# Side chains at a nanobody's interface with a STAS domain protein

The starting design was a nanobody that sat against a mostly helical surface of a STAS domain-containing protein from Gammaproteobacteria. Every structure and binding effect described here was computed, not measured.

Target sequence: MNKGQIFVGETDGNYLIKMNGDVRVTLCASLNHYVERIFTNRNVKNVLVDLLETEGVDSTTLGLLTKLALSSKRLFGVAPLLFCDNPGILRTLESMSLDEIFSIIDQPSTASGVEGGLEELPCDNCDEEEARRSVLEAHRLLVEINPQCEAEFIDLIHYLEDEVNKQF

Starting nanobody: QLQLVESGGGLVQAGGSLRLSCTASGSANGMGWFRQGPGKEREFVASIKVRNGNTYYVDSVKGRFTISRDNAKNTLYLQMNSLKSEDTAVYYCAAFGLVNGWISRHWGKGTRVTVSS

Predicted starting complex, target first:
Amino acid sequence: MNKGQIFVGETDGNYLIKMNGDVRVTLCASLNHYVERIFTNRNVKNVLVDLLETEGVDSTTLGLLTKLALSSKRLFGVAPLLFCDNPGILRTLESMSLDEIFSIIDQPSTASGVEGGLEELPCDNCDEEEARRSVLEAHRLLVEINPQCEAEFIDLIHYLEDEVNKQF
Amino acid sequence: QLQLVESGGGLVQAGGSLRLSCTASGSANGMGWFRQGPGKEREFVASIKVRNGNTYYVDSVKGRFTISRDNAKNTLYLQMNSLKSEDTAVYYCAAFGLVNGWISRHWGKGTRVTVSS
């Protein structure tokens, strides 16, 4: 199983997020921070997620992708695109309704509009509080769009909410 | 705008059956049932996705409850068999939609189910 990496880039309002390997929660704070950076910009023209080299995604990553897609549509009217041709990853996306919020392209011709200058998101620059907030936000969104997942995630959500409330 | 009207609740003996109905006035991406027992938080019971018909159940009701939808009547059903005292709750019909990046959820007023031992 290959180490997960996330690469990002922007050219002229075209944003690309490319995920390689097995993308795990250790990248969640960096990913969430980049997602939020996109939304501080006024000139978003396209949002693209490239999963063609993705071997795995966890629920936190799915929740942050959900955040990206919903916010892109709500804030900029931009229908985000997602490139993926791996049947296992496609089934995972569909299980969490990402096929309802992304335009998924499973026979891609690699037309991202962003070329060169991709930056790898770091694994080790986030603090524990930022990671907890990202995990909490991601799972709240997954449950909101997928009510059948509530029993699976509600204990995690309550635990993370209690951790925030300990700060007195 | 979207209205959900539940019916079919009542008092039933343990081991008995009830069928809940929910008629919707509009379209949704998914529909389901939630319940709230005495002194408890509202919990998920069952749902159905409109697009592909997939059904989901909380573990405590699997094999006893069946969710279904009549598309022509825009009506959601919950067949509840082998009822237990812990199934006593107000049952709420729910629908949700996705519009321009917003998630909307709609709730019915609820129908009471009481299971006596």

Residues are numbered sequentially along each chain, not by an antibody scheme. The binder's Leu98 and Ile103 gathered around target Ile145, while its Gly101 and Trp102 met target Arg74. Aromatic binder residues covered target Pro147 and Gln148, and the binder's Lys49 and Arg51 made polar contacts with target Ser97 and Asp99. Each variant was built on the best design so far, called the working design, and compared with it.

## Tryptophan 102 to tyrosine

The binder's Trp102 lay against target Arg74. With tyrosine there, predicted affinity was higher, and the replacement was kept. Tyr102 still rested on Arg74, while binder Lys49 gained a hydrogen bond to the backbone of target Glu94 and binder Arg51 reached target Glu100. The smaller ring may have let the nanobody settle more closely.

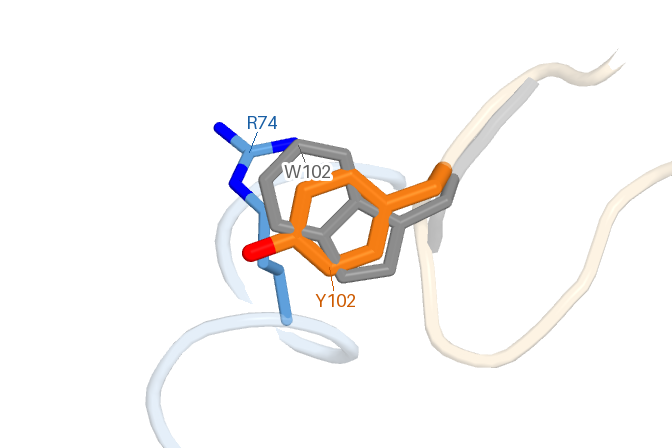
Tryptophan 102 to tyrosine beside target Arg74, with the old side chain gray, the new one orange and the target blue. Here and below, any dashes link polar atoms that lie close in one sampled model; some don't hold up in repeat predictions, and the text doesn't count them.

## Tyrosine 102 to alanine

Alanine removed the ring that covered target Arg74. This variant was predicted to bind far worse. Ala102 made no lasting contact, binder Gly101 lost its hydrogen bond to Arg74, and binder Leu98 traded target Ile145 for Leu70. An aromatic ring here probably braces the surrounding loop.

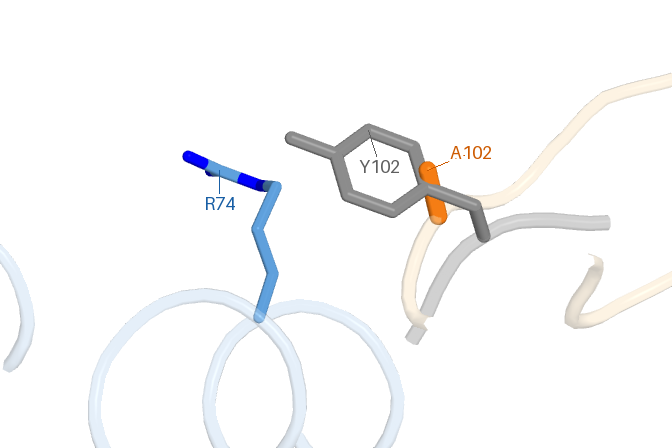
Tyrosine 102 to alanine beside target Arg74.

## Leucine 98 to isoleucine

The binder's Leu98, which touched target Ile101 and Ile145, became its isomer isoleucine. The variant scored above the working design and took its place. Ile98 had the same partners, so the contacts do not explain the gain, though branching nearer the backbone may fit this hydrophobic patch better.

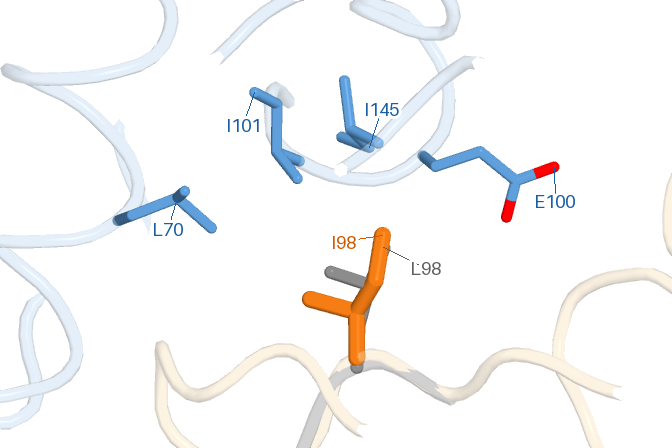
Leucine 98 to isoleucine among target Leu70, Glu100, Ile101 and Ile145.

## Lysine 49 to arginine

The binder's Lys49 hydrogen-bonded to target Ser97 and the backbone of Glu94. Arginine left predicted affinity about the same, so lysine stayed. Arg49 kept the Glu94 bond and exchanged Ser97 for salt bridges with target Asp99 and Glu100. Either long, positive side chain seems to suit this acidic area.

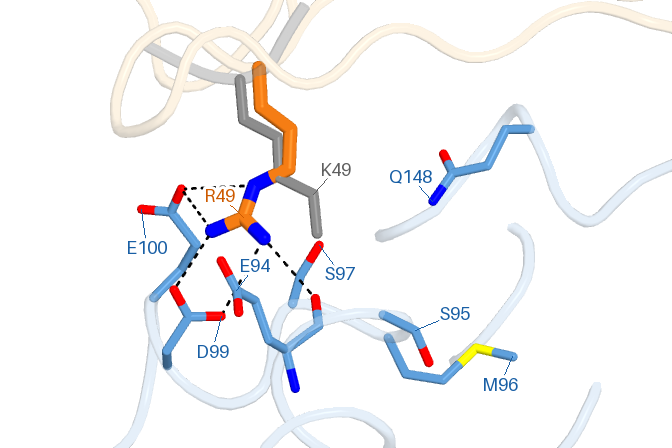
Lysine 49 to arginine near target Glu94, Ser97, Asp99 and Glu100.

## Lysine 49 to tyrosine and phenylalanine 96 to leucine

This variant replaced both Lys49, the partner of target Glu94 and Ser97, and Phe96, which had no persistent contact at this stage. The pair was predicted to destabilize the complex greatly. Tyr49 only grazed the target around Ser97, and Leu96 met target Ile145. Losing lysine's hydrogen bonds is a plausible cause, but the two effects cannot be separated.

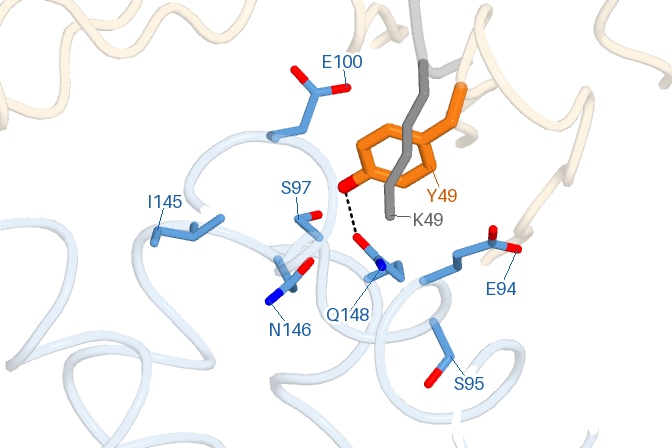
Lysine 49 to tyrosine near target Glu94, Ser97, Ile145 and Gln148.

## Asparagine 52 to glycine and glycine 101 to isoleucine

The binder's Asn52 brushed target Glu94 and Asp99, and its Gly101 made a backbone hydrogen bond to target Arg74. With both replaced, the variant scored far below the working design. It could not be placed reliably on the target, perhaps because the loop could not accommodate a branched side chain at 101.

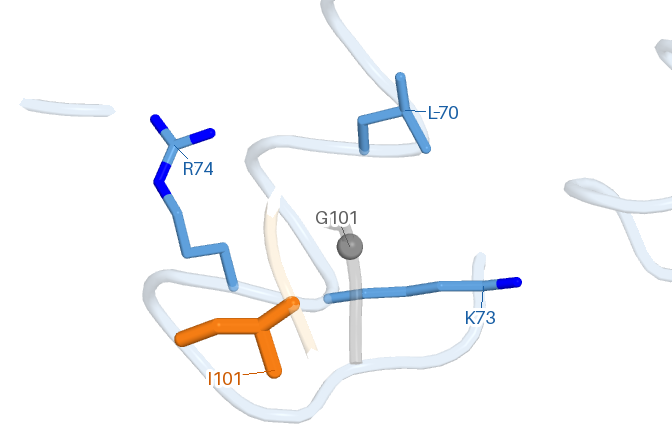
Glycine 101 to isoleucine near target Leu70, Lys73 and Arg74.

## Lysine 49 to threonine and isoleucine 98 to tryptophan

Threonine shortened the side chain that reached target Glu94 and Ser97, while tryptophan enlarged the one against target Ile101 and Ile145. Predicted affinity was much lower. The nanobody took a different pose, with Thr49 at target Tyr159 and Asp162, and Trp98 against target Arg132, Val135, Tyr159 and Leu160. Either lost polar bonds or added bulk could have disfavored the original site.

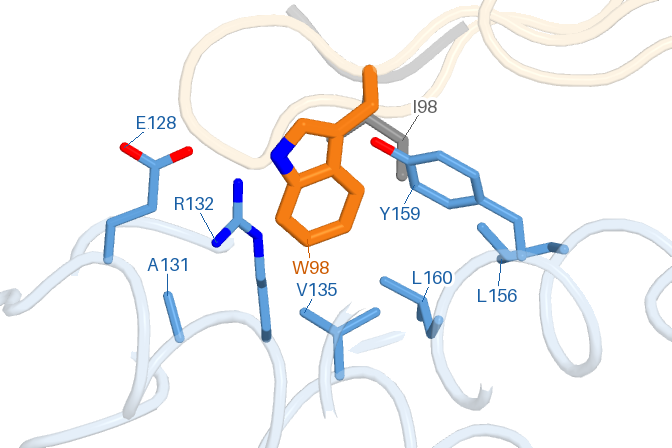
Isoleucine 98 to tryptophan near target Arg132, Val135, Tyr159 and Leu160, with the old binder laid onto the new pose.

## Asparagine 54 to aspartate

The binder's Asn54 had only a glancing contact with target Glu94. Aspartate scored about level with it and was not adopted. Asp54 found no steady partner, which suggests that this position contributes little.

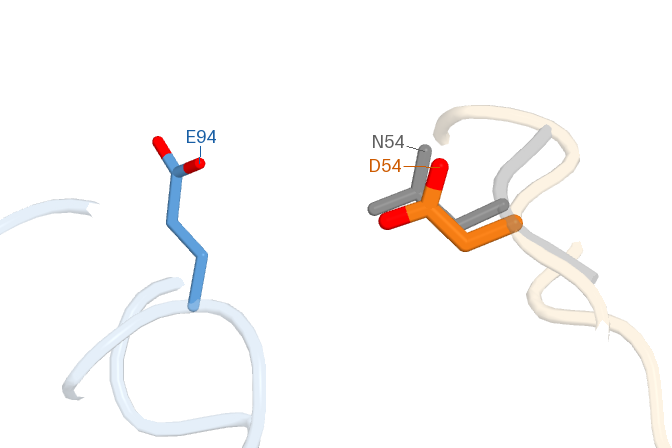
Asparagine 54 to aspartate near target Glu94.

## Arginine 51 to isoleucine

In the working design, Arg51 hydrogen-bonded to the backbone of target Asp99. The isoleucine variant was predicted to bind worse. Ile51 did not engage the target, and binder Asn29 lost its hydrogen bond to target Glu100, although binder Lys49 gained a salt bridge there. A short hydrophobic residue seems poorly matched to this acidic edge.

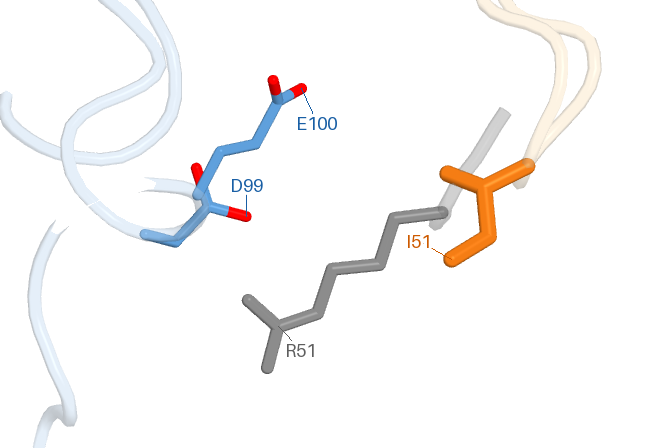
Arginine 51 to isoleucine beside target Asp99 and Glu100.

## Lysine 49 to valine

Valine removed the amine that bonded to target Glu94 and Ser97. This single replacement was predicted to destabilize the complex severely. The pose changed, leaving Val49 against target Tyr159. Lysine's reach and charge probably help hold the nanobody at its original site.

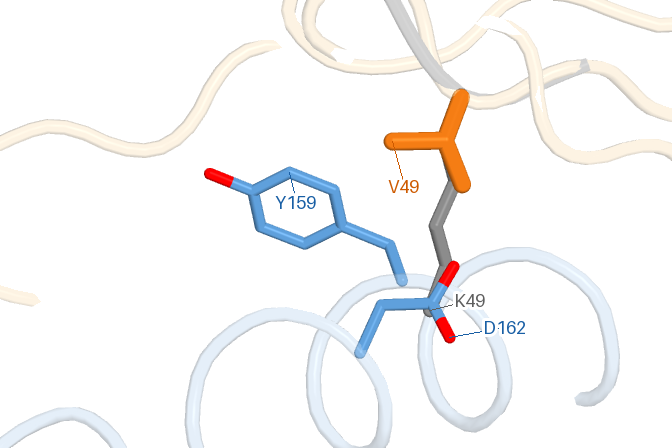
Lysine 49 to valine near target Tyr159 and Asp162, with the old binder laid onto the new pose.

## Glycine 97 to arginine and isoleucine 103 to proline

The binder's Gly97 had no regular target partner, while its Ile103 nestled against target Leu70, Glu144 and Ile145. Together, the replacements were predicted to stabilize the complex, and both were carried forward. Arg97 made no steady contact, and Pro103 kept isoleucine's partners. Removing a glycine and adding a proline could each stiffen the loop, but neither can be credited alone.

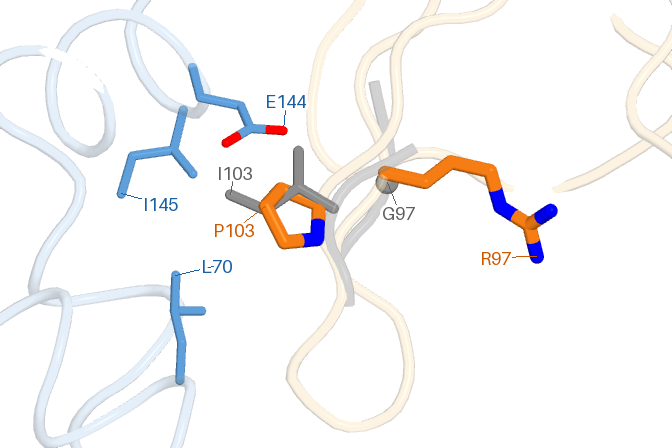
Isoleucine 103 to proline and glycine 97 to arginine, with target Leu70, Glu144 and Ile145.

## Lysine 49 to asparagine and arginine 105 to valine

The binder's Lys49 now bonded to target Ser97, while its Arg105 bonded to the backbone of target Val143 and leaned on Pro147. Shortening both gave much lower predicted affinity. No dependable pose emerged, possibly because polar anchors were removed from separate parts of the interface.

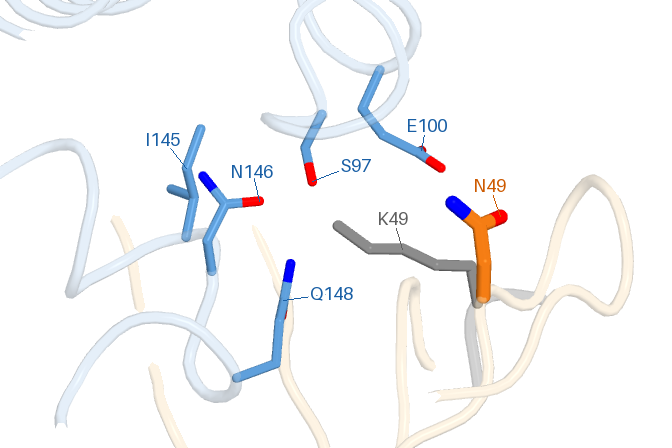
Lysine 49 to asparagine near target Ser97, Glu100 and Gln148, with the variant laid onto the earlier design's pose.

## Phenylalanine 96 to tyrosine

The binder's Phe96 rested on target Pro147, and tyrosine added a hydroxyl to its ring. The variant scored below the working design. Tyr96 kept that contact, touched target Ile145 and hydrogen-bonded to target Glu100, but binder Arg51 lost its contact with Glu100. The new bond may not have repaid the cost of burying a polar group and disturbing a neighbor.

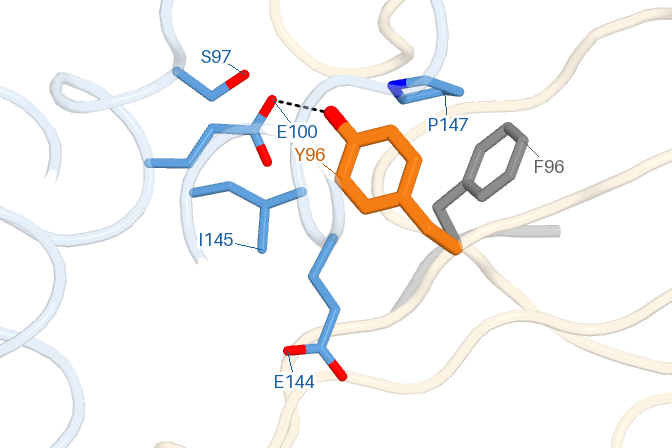
Phenylalanine 96 to tyrosine among target Glu100, Ile145 and Pro147.

## Glycine 101 to isoleucine

The binder's Gly101, whose backbone bonded to target Arg74, was now replaced alone. The variant was predicted to bind far worse and had no trustworthy placement. The replacement was therefore damaging even with binder Asn52 intact, probably because this spot needs glycine's small size or backbone freedom.

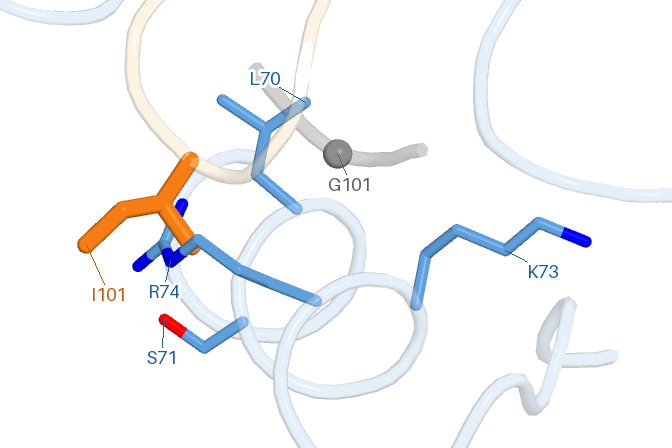
Glycine 101 to isoleucine near target Leu70, Ser71, Lys73 and Arg74, with the variant laid onto the earlier design's pose.

## Phenylalanine 96 to leucine and asparagine 100 to tyrosine

The binder's Phe96 sat on target Pro147, and its Asn100 skimmed target Lys73 and Arg74. Predicted affinity was lower with both replaced. Leu96 contacted target Ile145 instead of Pro147, while Tyr100 stayed as peripheral as asparagine. Aromatic rings stack well on proline, so losing that pairing may have mattered, though neither replacement was tested alone.

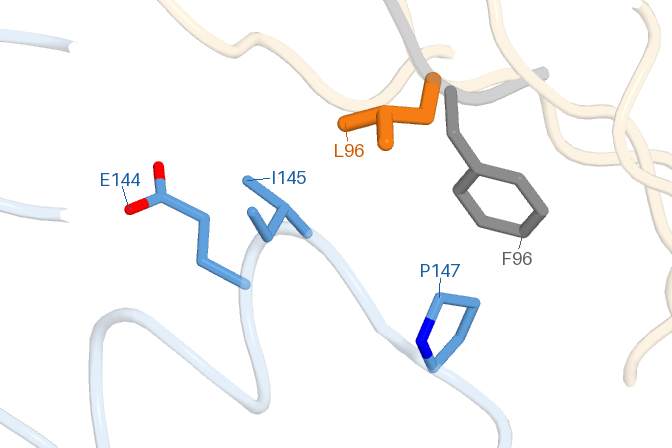
Phenylalanine 96 to leucine near target Glu144, Ile145 and Pro147.

## Proline 103 to tyrosine and arginine 105 to aspartate

The binder's Pro103 fitted against target Leu70, Glu144 and Ile145, and its Arg105 engaged target Val143 and Pro147. The double replacement scored far below the working design, and its pose was uncertain. Tyrosine may have been too bulky, or aspartate may have been repelled by target Glu144.

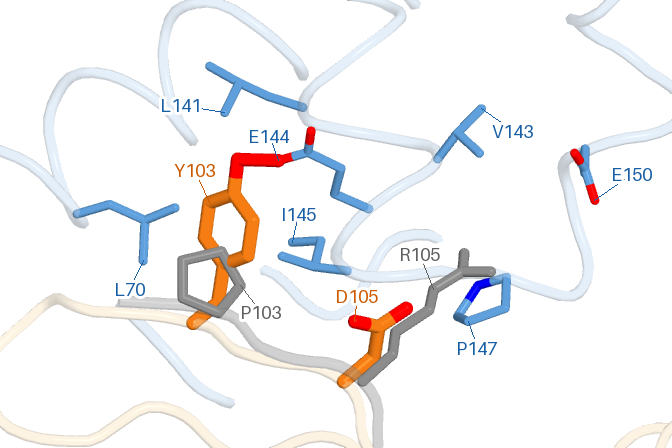
Proline 103 to tyrosine and arginine 105 to aspartate, with target Leu70, Val143, Glu144, Ile145 and Pro147.

## The resulting design and what the predictions favor

The best design overall combined tryptophan 102 to tyrosine, leucine 98 to isoleucine, glycine 97 to arginine and isoleucine 103 to proline. It had a confidently modelled interface and was predicted to bind far better than the start.

Final nanobody: QLQLVESGGGLVQAGGSLRLSCTASGSANGMGWFRQGPGKEREFVASIKVRNGNTYYVDSVKGRFTISRDNAKNTLYLQMNSLKSEDTAVYYCAAFRIVNGYPSRHWGKGTRVTVSS

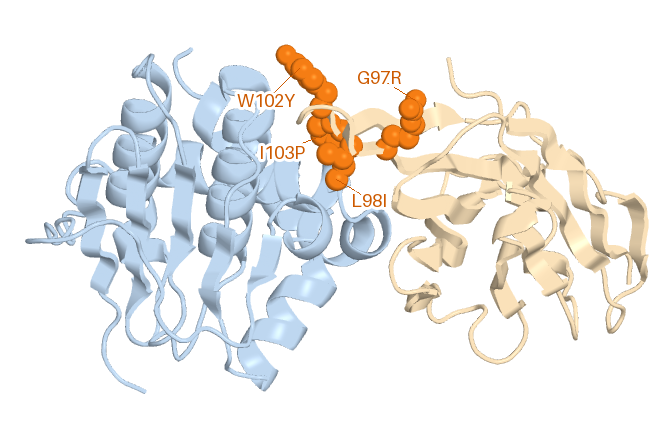
The final complex, with the target pale blue, the binder pale orange and side chains that differ from the start as orange spheres.

The predictions favor a compact binder loop over target Leu70, Ile101 and Ile145, with isoleucine at binder position 98 and Pro103 paired with Arg97. At target Arg74, they favor the binder's Gly101 followed by an aromatic residue, preferably tyrosine. Around target Pro147 and Gln148, the best design kept its Phe34, Phe44, Tyr56, Phe96 and Arg105, although of these only Phe96 was varied alone.

Facing target Ser97, Asp99 and Glu100, the predictions favor long, positive binder side chains: lysine or arginine at 49 and arginine at 51. They argue against short or uncharged residues at those positions, bulk at 101, loss of the ring at 102 and a hydroxyl on the ring at 96, even when such replacements create new contacts.